# Nanobody substitutions against a DUF503 domain-containing protein

The target is a DUF503 domain-containing protein from Calditrichota.

Target sequence: MIVGILELELYLSGSDSLKYKRMILRSLRDRLRKKLNVSVAETALQEKWQRARLGIAVVSNRRAHADEVLQKAFALVDSVNEAEIIDHGFEYK

Starting nanobody, numbered sequentially along the chain: QVQLQESGGGLVAAGGSLRLSCAASGNLSSLFTVGWYRQAPGKERELVASISISGRTHYADSVKGRFTISRDNAKNTVYLAMASLKPEDTAVYYCAATRQPLSYLQVFRPSAYQYWGQGTQVTVSS

Here is the predicted structure of the unmutated complex.
Amino acid sequence: MIVGILELELYLSGSDSLKYKRMILRSLRDRLRKKLNVSVAETALQEKWQRARLGIAVVSNRRAHADEVLQKAFALVDSVNEAEIIDHGFEYK
Amino acid sequence: QVQLQESGGGLVAAGGSLRLSCAASGNLSSLFTVGWYRQAPGKERELVASISISGRTHYADSVKGRFTISRDNAKNTVYLAMASLKPEDTAVYYCAATRQPLSYLQVFRPSAYQYWGQGTQVTVSS
Repeated sequence: MIVGILELELYLSGSDSLKYKRMILRSLRDRLRKKLNVSVAETALQEKWQRARLGIAVVSNRRAHADEVLQKAFALVDSVNEAEIIDHGFEYK
Repeated sequence: QVQLQESGGGLVAAGGSLRLSCAASGNLSSLFTVGWYRQAPGKERELVASISISGRTHYADSVKGRFTISRDNAKNTVYLAMASLKPEDTAVYYCAATRQPLSYLQVFRPSAYQYWGQGTQVTVSS
């Protein structure tokens, strides 16, 4: 069993409130879960208006499959104009 | 193994335009990030523009508003449209790519790119 983990640090340059940030993150979470069937949570920086850290996880029998799903997750977040991925990390357990 | 082949360089008068092309062997959609770097004599290689598989772009401040990077996965080609060219844009332009996703902190680092073309000369006369 492989657990693939992708951590993202996001910058939301247009965010002027925690309410606005949470709206953007909710949209990202909903799209990630629906399109890729991954687990998603904000793991740090909850108090920051313009920063967020997201954790994305997938379970698979194959590392290559887990990596493919996480690459697509990165691409999905990368496509969103309201957020910039400023740092990231992949981990497999 | 991915090979990158640049074309479209040459001599152009200041204020002119050029379009560089970078043809990738194999499937361009397997390359998460493609970038154009340039190196002028006596200077270090610097990022000019990058584009991700999702279409997100980054530009050096010195070329913002004048250069446009684009990606055509169907043709396995990445383009750099250069307008309002200046003598300071004179350099060898290199296409670079990686299969790995690059976040903002990595996109400007040449060490993040796995594949490099041989380069094409762009010379802007005053």

All structures and binding effects here are computed, with a model scoring each interface, and none is measured.

1. The first candidate changes P to M at position 101 and L to R at position 105, both in the binder's CDR3. P101 rests against target Q71, F74 and F90, while L105 touches target I86 and D87. The score is essentially unchanged, so the start remains the running best. M101 hydrogen-bonds through backbone to Q71 and lies against F74, A75 and D78, and R105 forms a salt bridge with D87. Binder R56 loses its salt bridge to target E84, so gains and losses may cancel.

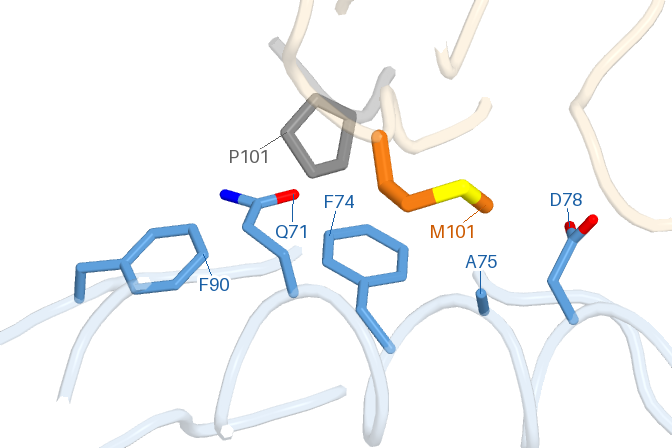
P to M at position 101 near target Q71, F74, A75, D78 and F90, with the old side chain gray, the new one orange and target residues blue. In every panel, a dashed line is a polar contact in that particular model; the discussion ignores those that don't recur across predictions.

2. Three CDR3 substitutions come together: Q to R at position 100, Y to R at 104 and L to R at 105. Q100 has no stable contact, Y104 lies against target E84 and I86, and L105 against I86 and D87. The candidate comes out ahead in the prediction and becomes the running best. R100, R104 and R105 form salt bridges with target D67, E84 and D87 respectively, and the backbone hydrogen bonds to the target's strand at I85 and I86 survive. Matching this acidic surface with positive charge probably helps, though no single arginine can take the credit.

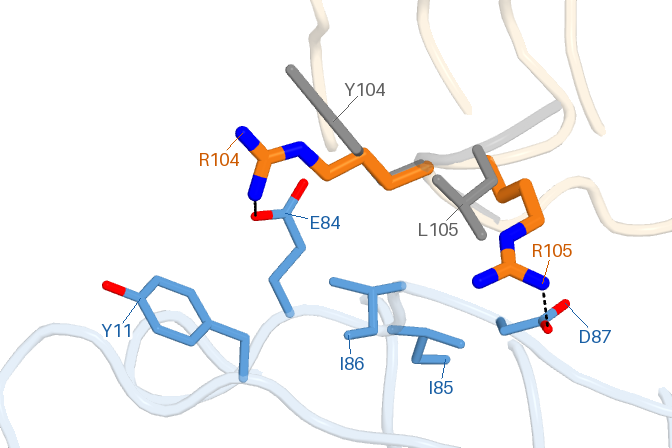
Y to R at position 104 and L to R at 105, beside target E84 through D87.

3. Next come L to F at position 102 and S to T at 103. Binder L102 only grazes target F74 and H88, while S103 nestles against I85 through H88 and hydrogen-bonds to H88. By the score, the pair is far inferior. The model cannot place the binder reliably. Threonine keeps a hydroxyl, but its extra methyl, or the phenyl ring next door, may crowd the strand.

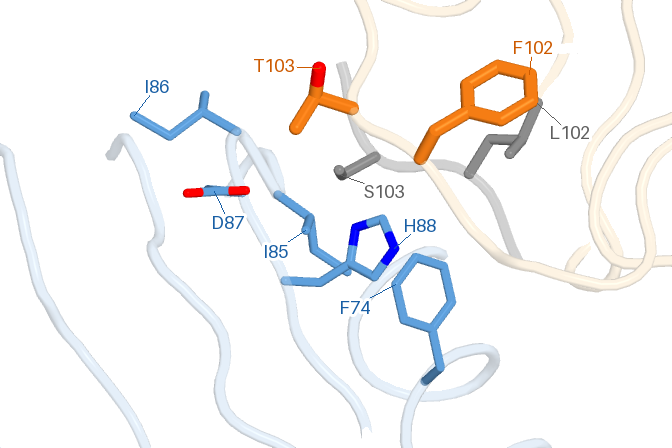
L to F at position 102 and S to T at 103, with target F74 and I85 through H88.

4. This candidate has F to M at position 32, in CDR1, and R to I at 100. F32 sits on the target's helix at F74 and A75, and R100 pairs with target D67. It falls far behind in the prediction, with no dependable pose. Losing the aromatic ring, the charge pair or both could be responsible.

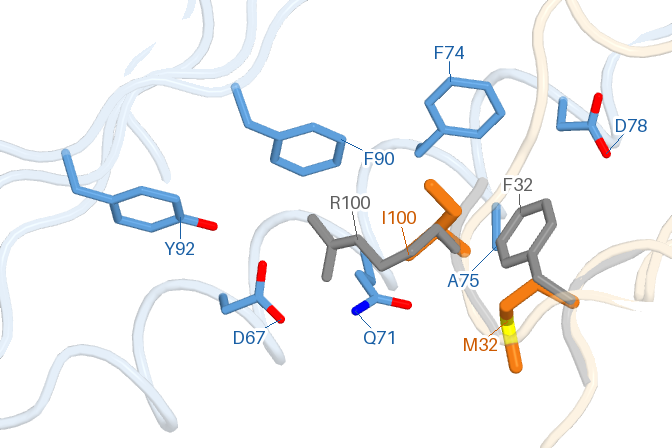
F to M at position 32 and R to I at 100, near target D67, Q71, F74 and A75.

5. In CDR2, the substitutions are S to L at position 52 and I to V at 53. S52 hydrogen-bonds to target D78, and I53 brushes target A75. The result is far inferior by the score, and its placement is uncertain. Leucine cannot donate a side-chain hydrogen bond to the carboxylate, which makes it the likelier cause.

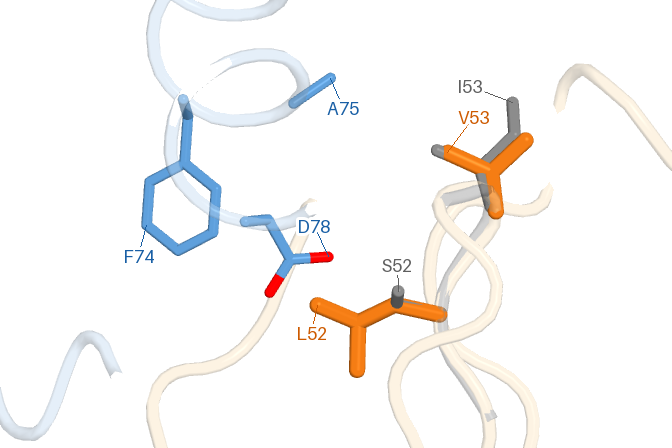
S to L at position 52 and I to V at 53, with target F74, A75 and D78.

6. Here the binder takes F to W at position 32 and S to R at 54. F32 touches target F74 and A75, while S54 hydrogen-bonds to D78 and contacts S79. The prediction puts this candidate far behind. W32 meets Q71, R54 only skims E68 and K72, and binder S52 and R56 lose hydrogen bonds around D78. The larger side chains seem to push CDR2 off that aspartate, despite arginine's complementary charge.

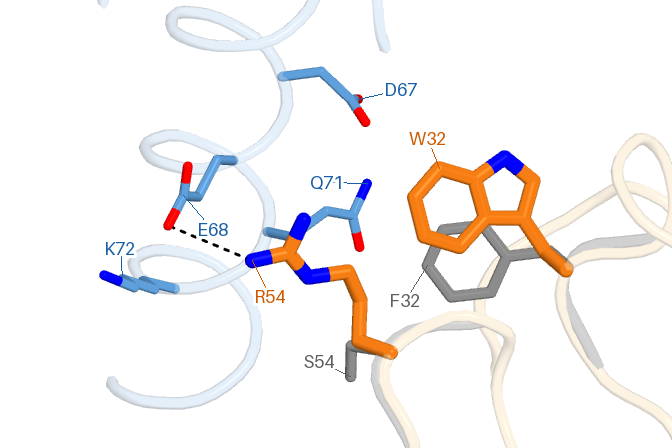
F to W at position 32 and S to R at 54, near target D67, E68, Q71 and K72.

7. This candidate combines F to Y at position 32 with P to M at 101. F32 contacts target F74 and A75, and P101 contacts Q71, F74 and F90. It is superior by the score, and both substitutions join the running best. Y32 lies against Q71 and A75, while M101 makes a backbone hydrogen bond to Q71 and covers F74, A75 and D78. Binder R100 also gains contact with Q71, and Q106 with H88. A better fit along the helix is plausible, but methionine brought no net gain in candidate 1, so its value may depend on the accompanying substitutions.

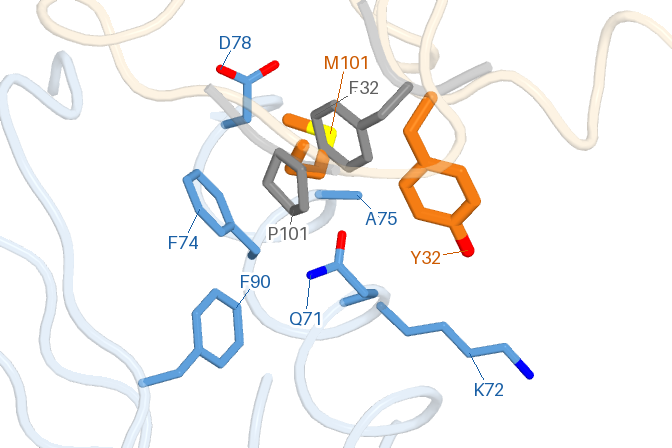
F to Y at position 32 and P to M at 101, against target Q71, F74, A75 and D78.

8. The substitutions are H to F at position 58, R to Y at 99 and L to V at 102. Binder H58 hydrogen-bonds to target E84, while R99 and L102 lightly touch Q71 and F74 respectively. The candidate comes out far behind in the prediction. The binder docks differently, with F58 grazing D78, V102 grazing F74 and Y99 making no lasting contact. The lost hydrogen bond may contribute, but the contacts do not single out a cause.

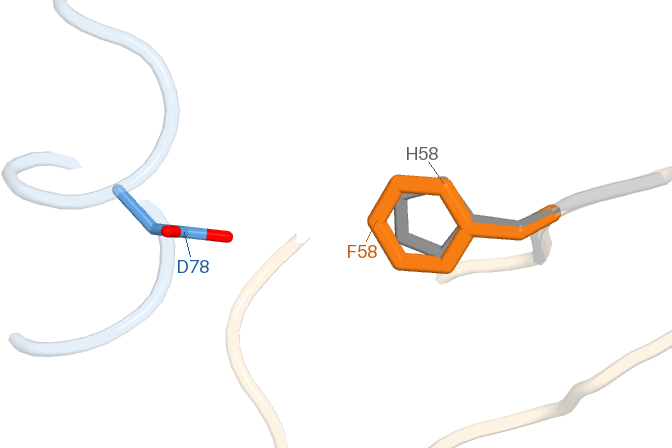
H to F at position 58, with target D78.

9. Now S to K at position 54 accompanies R to E at 104. S54 bonds to target D78 and touches S79, while R104 pairs with E84 and leans on I86. The score rates this far inferior, and no trustworthy pose emerges. Glutamate would be expected to repel E84, and lysine may be too long for the serine's place.

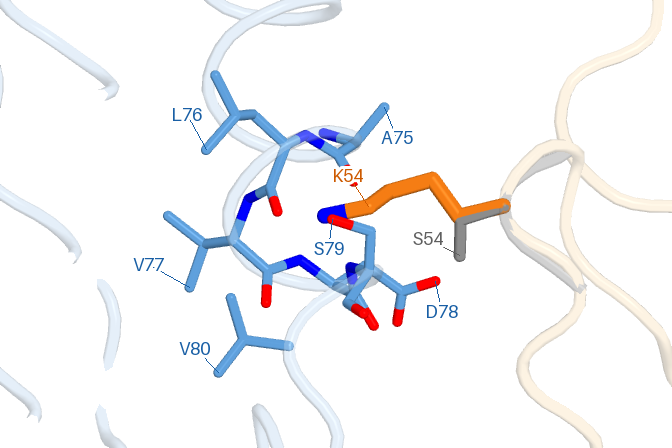
S to K at position 54, beside target A75 through V80.

10. This candidate carries S to E at position 52 and R to D at 100. S52 hydrogen-bonds to target D78, and R100 pairs with D67 and touches Q71. It lands far behind in the prediction. In an altered pose, E52 has no stable partner and D100 hydrogen-bonds to target H88. Both substitutions would put an acid opposite an acid in the previous pose, so repulsion is a likely explanation.

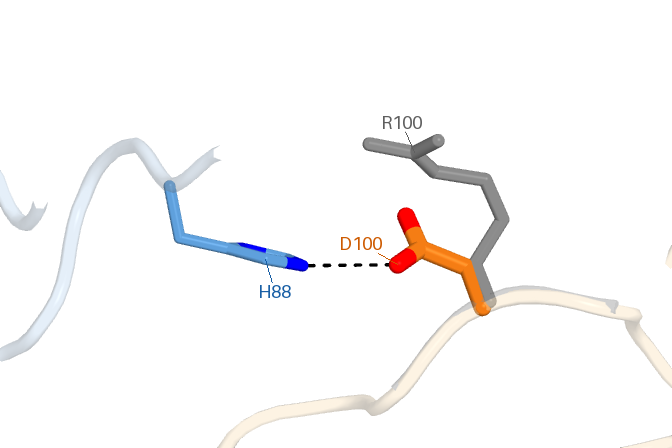
R to D at position 100, with target H88.

11. Two CDR2 neighbors change, I to V at position 53 and S to V at 54. I53 has only slight contact with target A75, whereas S54 bonds to D78. By the score, the candidate is far inferior. The binder shifts, bringing both valines against target Q71. Valine is fairly small but has no hydroxyl, which suggests that position 54 needs serine's hydrogen bond as well as its compactness.

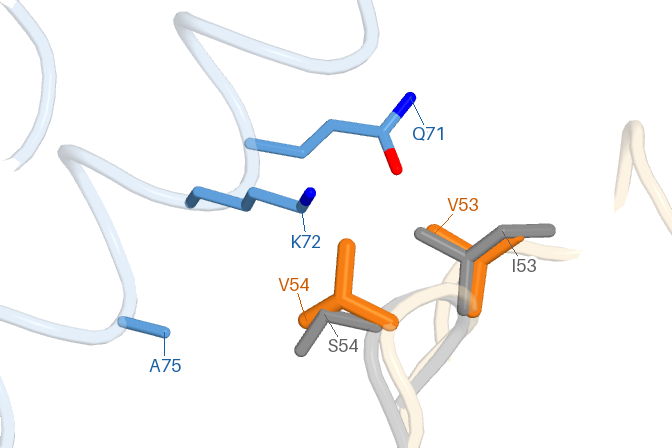
I to V at position 53 and S to V at 54, near target Q71, K72 and A75.

12. Leucine enters three times: I to L at position 53, S to L at 54 and M to L at 101. I53 skims target A75, S54 bonds to D78, and M101 spans Q71, F74, A75 and D78. The candidate comes out behind in the prediction. The pose changes, with L53 on Q71, L54 on E68, Q71 and K72, and L101 on Q71, F74 and F90 with a backbone hydrogen bond to H88. This new packing may partly offset the lost bond to D78.

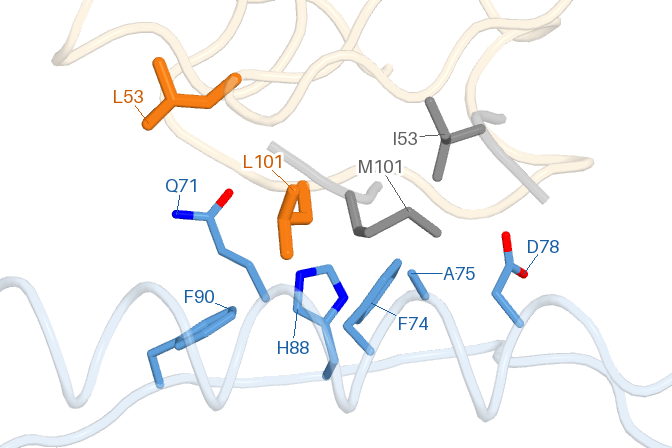
I to L at position 53 and M to L at 101, with target Q71, F74, H88 and F90.

13. The next candidate pairs R to G at position 100 with M to P at 101. R100 reaches target D67 and Q71, and M101 stretches along the helix to D78. It proves far inferior by the score. G100 has no stable contact, P101 returns to Q71, F74 and F90, and binder Y32 hydrogen-bonds to D78 while S54 stops doing so. Proline was tolerated earlier, so suspicion falls more on glycine, which removes a salt bridge and may loosen the loop.

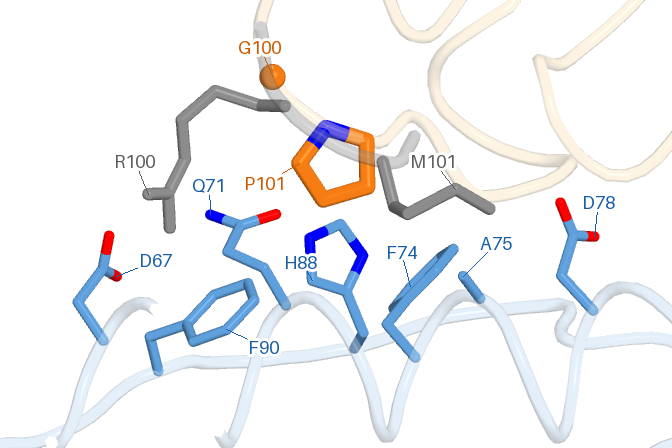
R to G at position 100 and M to P at 101, near target D67, Q71, F74 and F90.

14. Here S to Q at position 54 joins M to I at 101. S54 bonds to target D78, and M101 contacts Q71, F74, A75 and D78. The prediction leaves the pair far behind. The binder is repositioned, with Q54 bonding to the backbone of E68 and touching Q71, and I101 against Q71, F74 and F90. Polarity alone seems insufficient at position 54, although isoleucine may share the blame.

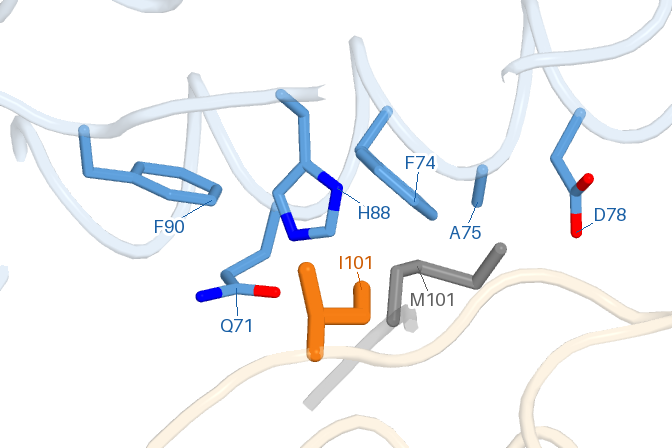
M to I at position 101, with target Q71, F74, H88 and F90.

15. This candidate makes S to V at position 54 and S to Q at 103. These binder serines hydrogen-bond to target D78 and H88 respectively. It is far inferior by the score, and the model settles on no reliable arrangement. Both sites may have room only for a small polar side chain, which would also fit the earlier substitutions there.

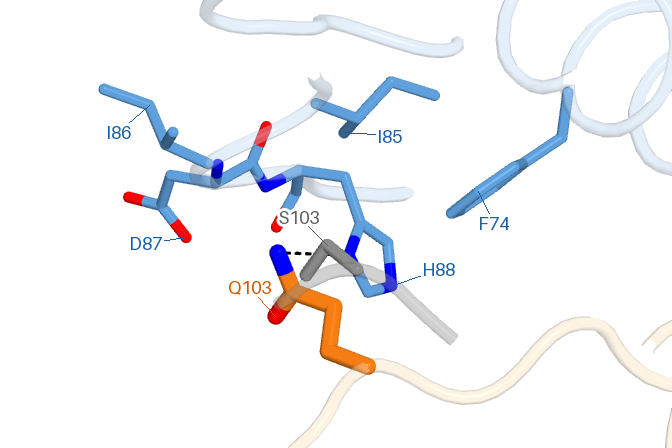
S to Q at position 103, beside target F74 and I85 through H88.

16. Later in CDR3 come Q to T at position 106 and A to S at 112. Q106 hydrogen-bonds to target D87 and H88, and A112 has no stable target contact. The candidate comes out ahead in the prediction and becomes the running best. T106 touches H88 without those bonds, S112 still has no steady partner, and binder H58 loses its bond to E84. The contacts do not explain the gain, which might lie in the loop's shape.

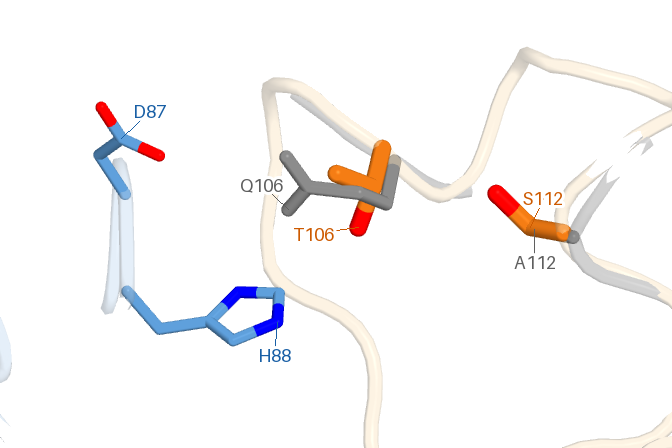
Q to T at position 106 and A to S at 112, with target D87 and H88.

17. This candidate has R to Y at position 56 and R to V at 100. Binder R56 forms a salt bridge with target D78 and hydrogen-bonds to the backbone of D78, V80 and A83, while R100 pairs with D67 and touches Q71 and F90. The score finds it far inferior, with no credible pose. Tyrosine probably cannot replace arginine's spread of hydrogen-bond donors, and valine cannot pair with D67.

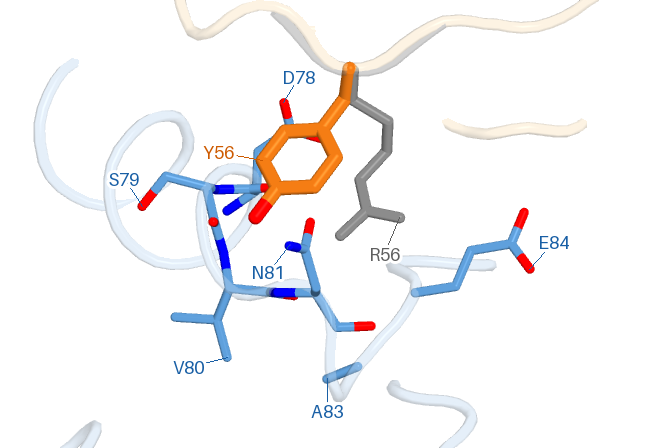
R to Y at position 56, near target D78 through E84.

The best design overall is candidate 16, far ahead of the start in the prediction and with a confidently modelled interface. It carries the substitutions Y32, R100, M101, R104, R105, T106 and S112.

Final sequence: QVQLQESGGGLVAAGGSLRLSCAASGNLSSLYTVGWYRQAPGKERELVASISISGRTHYADSVKGRFTISRDNAKNTVYLAMASLKPEDTAVYYCAATRRMLSRRTVFRPSSYQYWGQGTQVTVSS

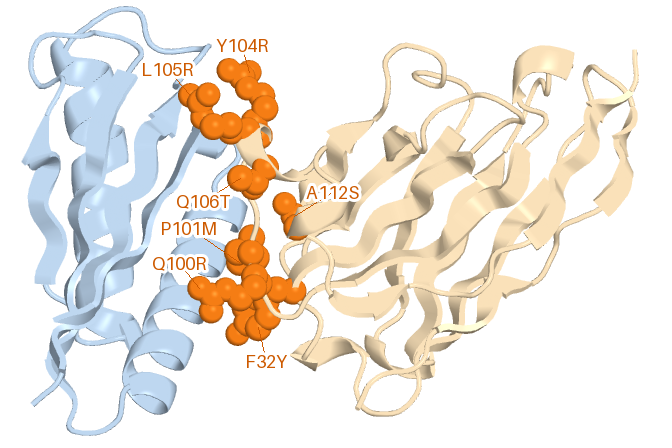
The final complex, with the target pale blue, the binder pale orange and side chains that differ from the start as orange spheres.

For this target, the predictions favor positive charge facing the acidic surface: binder R100 at target D67, R104 at E84 and R105 at D87. Backbone hydrogen bonds from binder positions 104 and 105 hold the target's strand at I85 and I86. Beside them, the small S103 bonds to target H88, and T106 rests against it. On the helix, the favored pair is binder Y32 and M101, together covering target Q71, F74 and A75. Target D78 appears to be the anchor for CDR2, held by the short hydroxyl side chains of S52 and S54 and by R56, which also bonds to the neighboring backbone.

The predictions disfavor larger or nonpolar side chains at binder positions 52, 54 and 103, acids facing the target's acids, and loss of arginine at 56 or 100. Every candidate combines substitutions, so each preference remains an inference about predicted binding.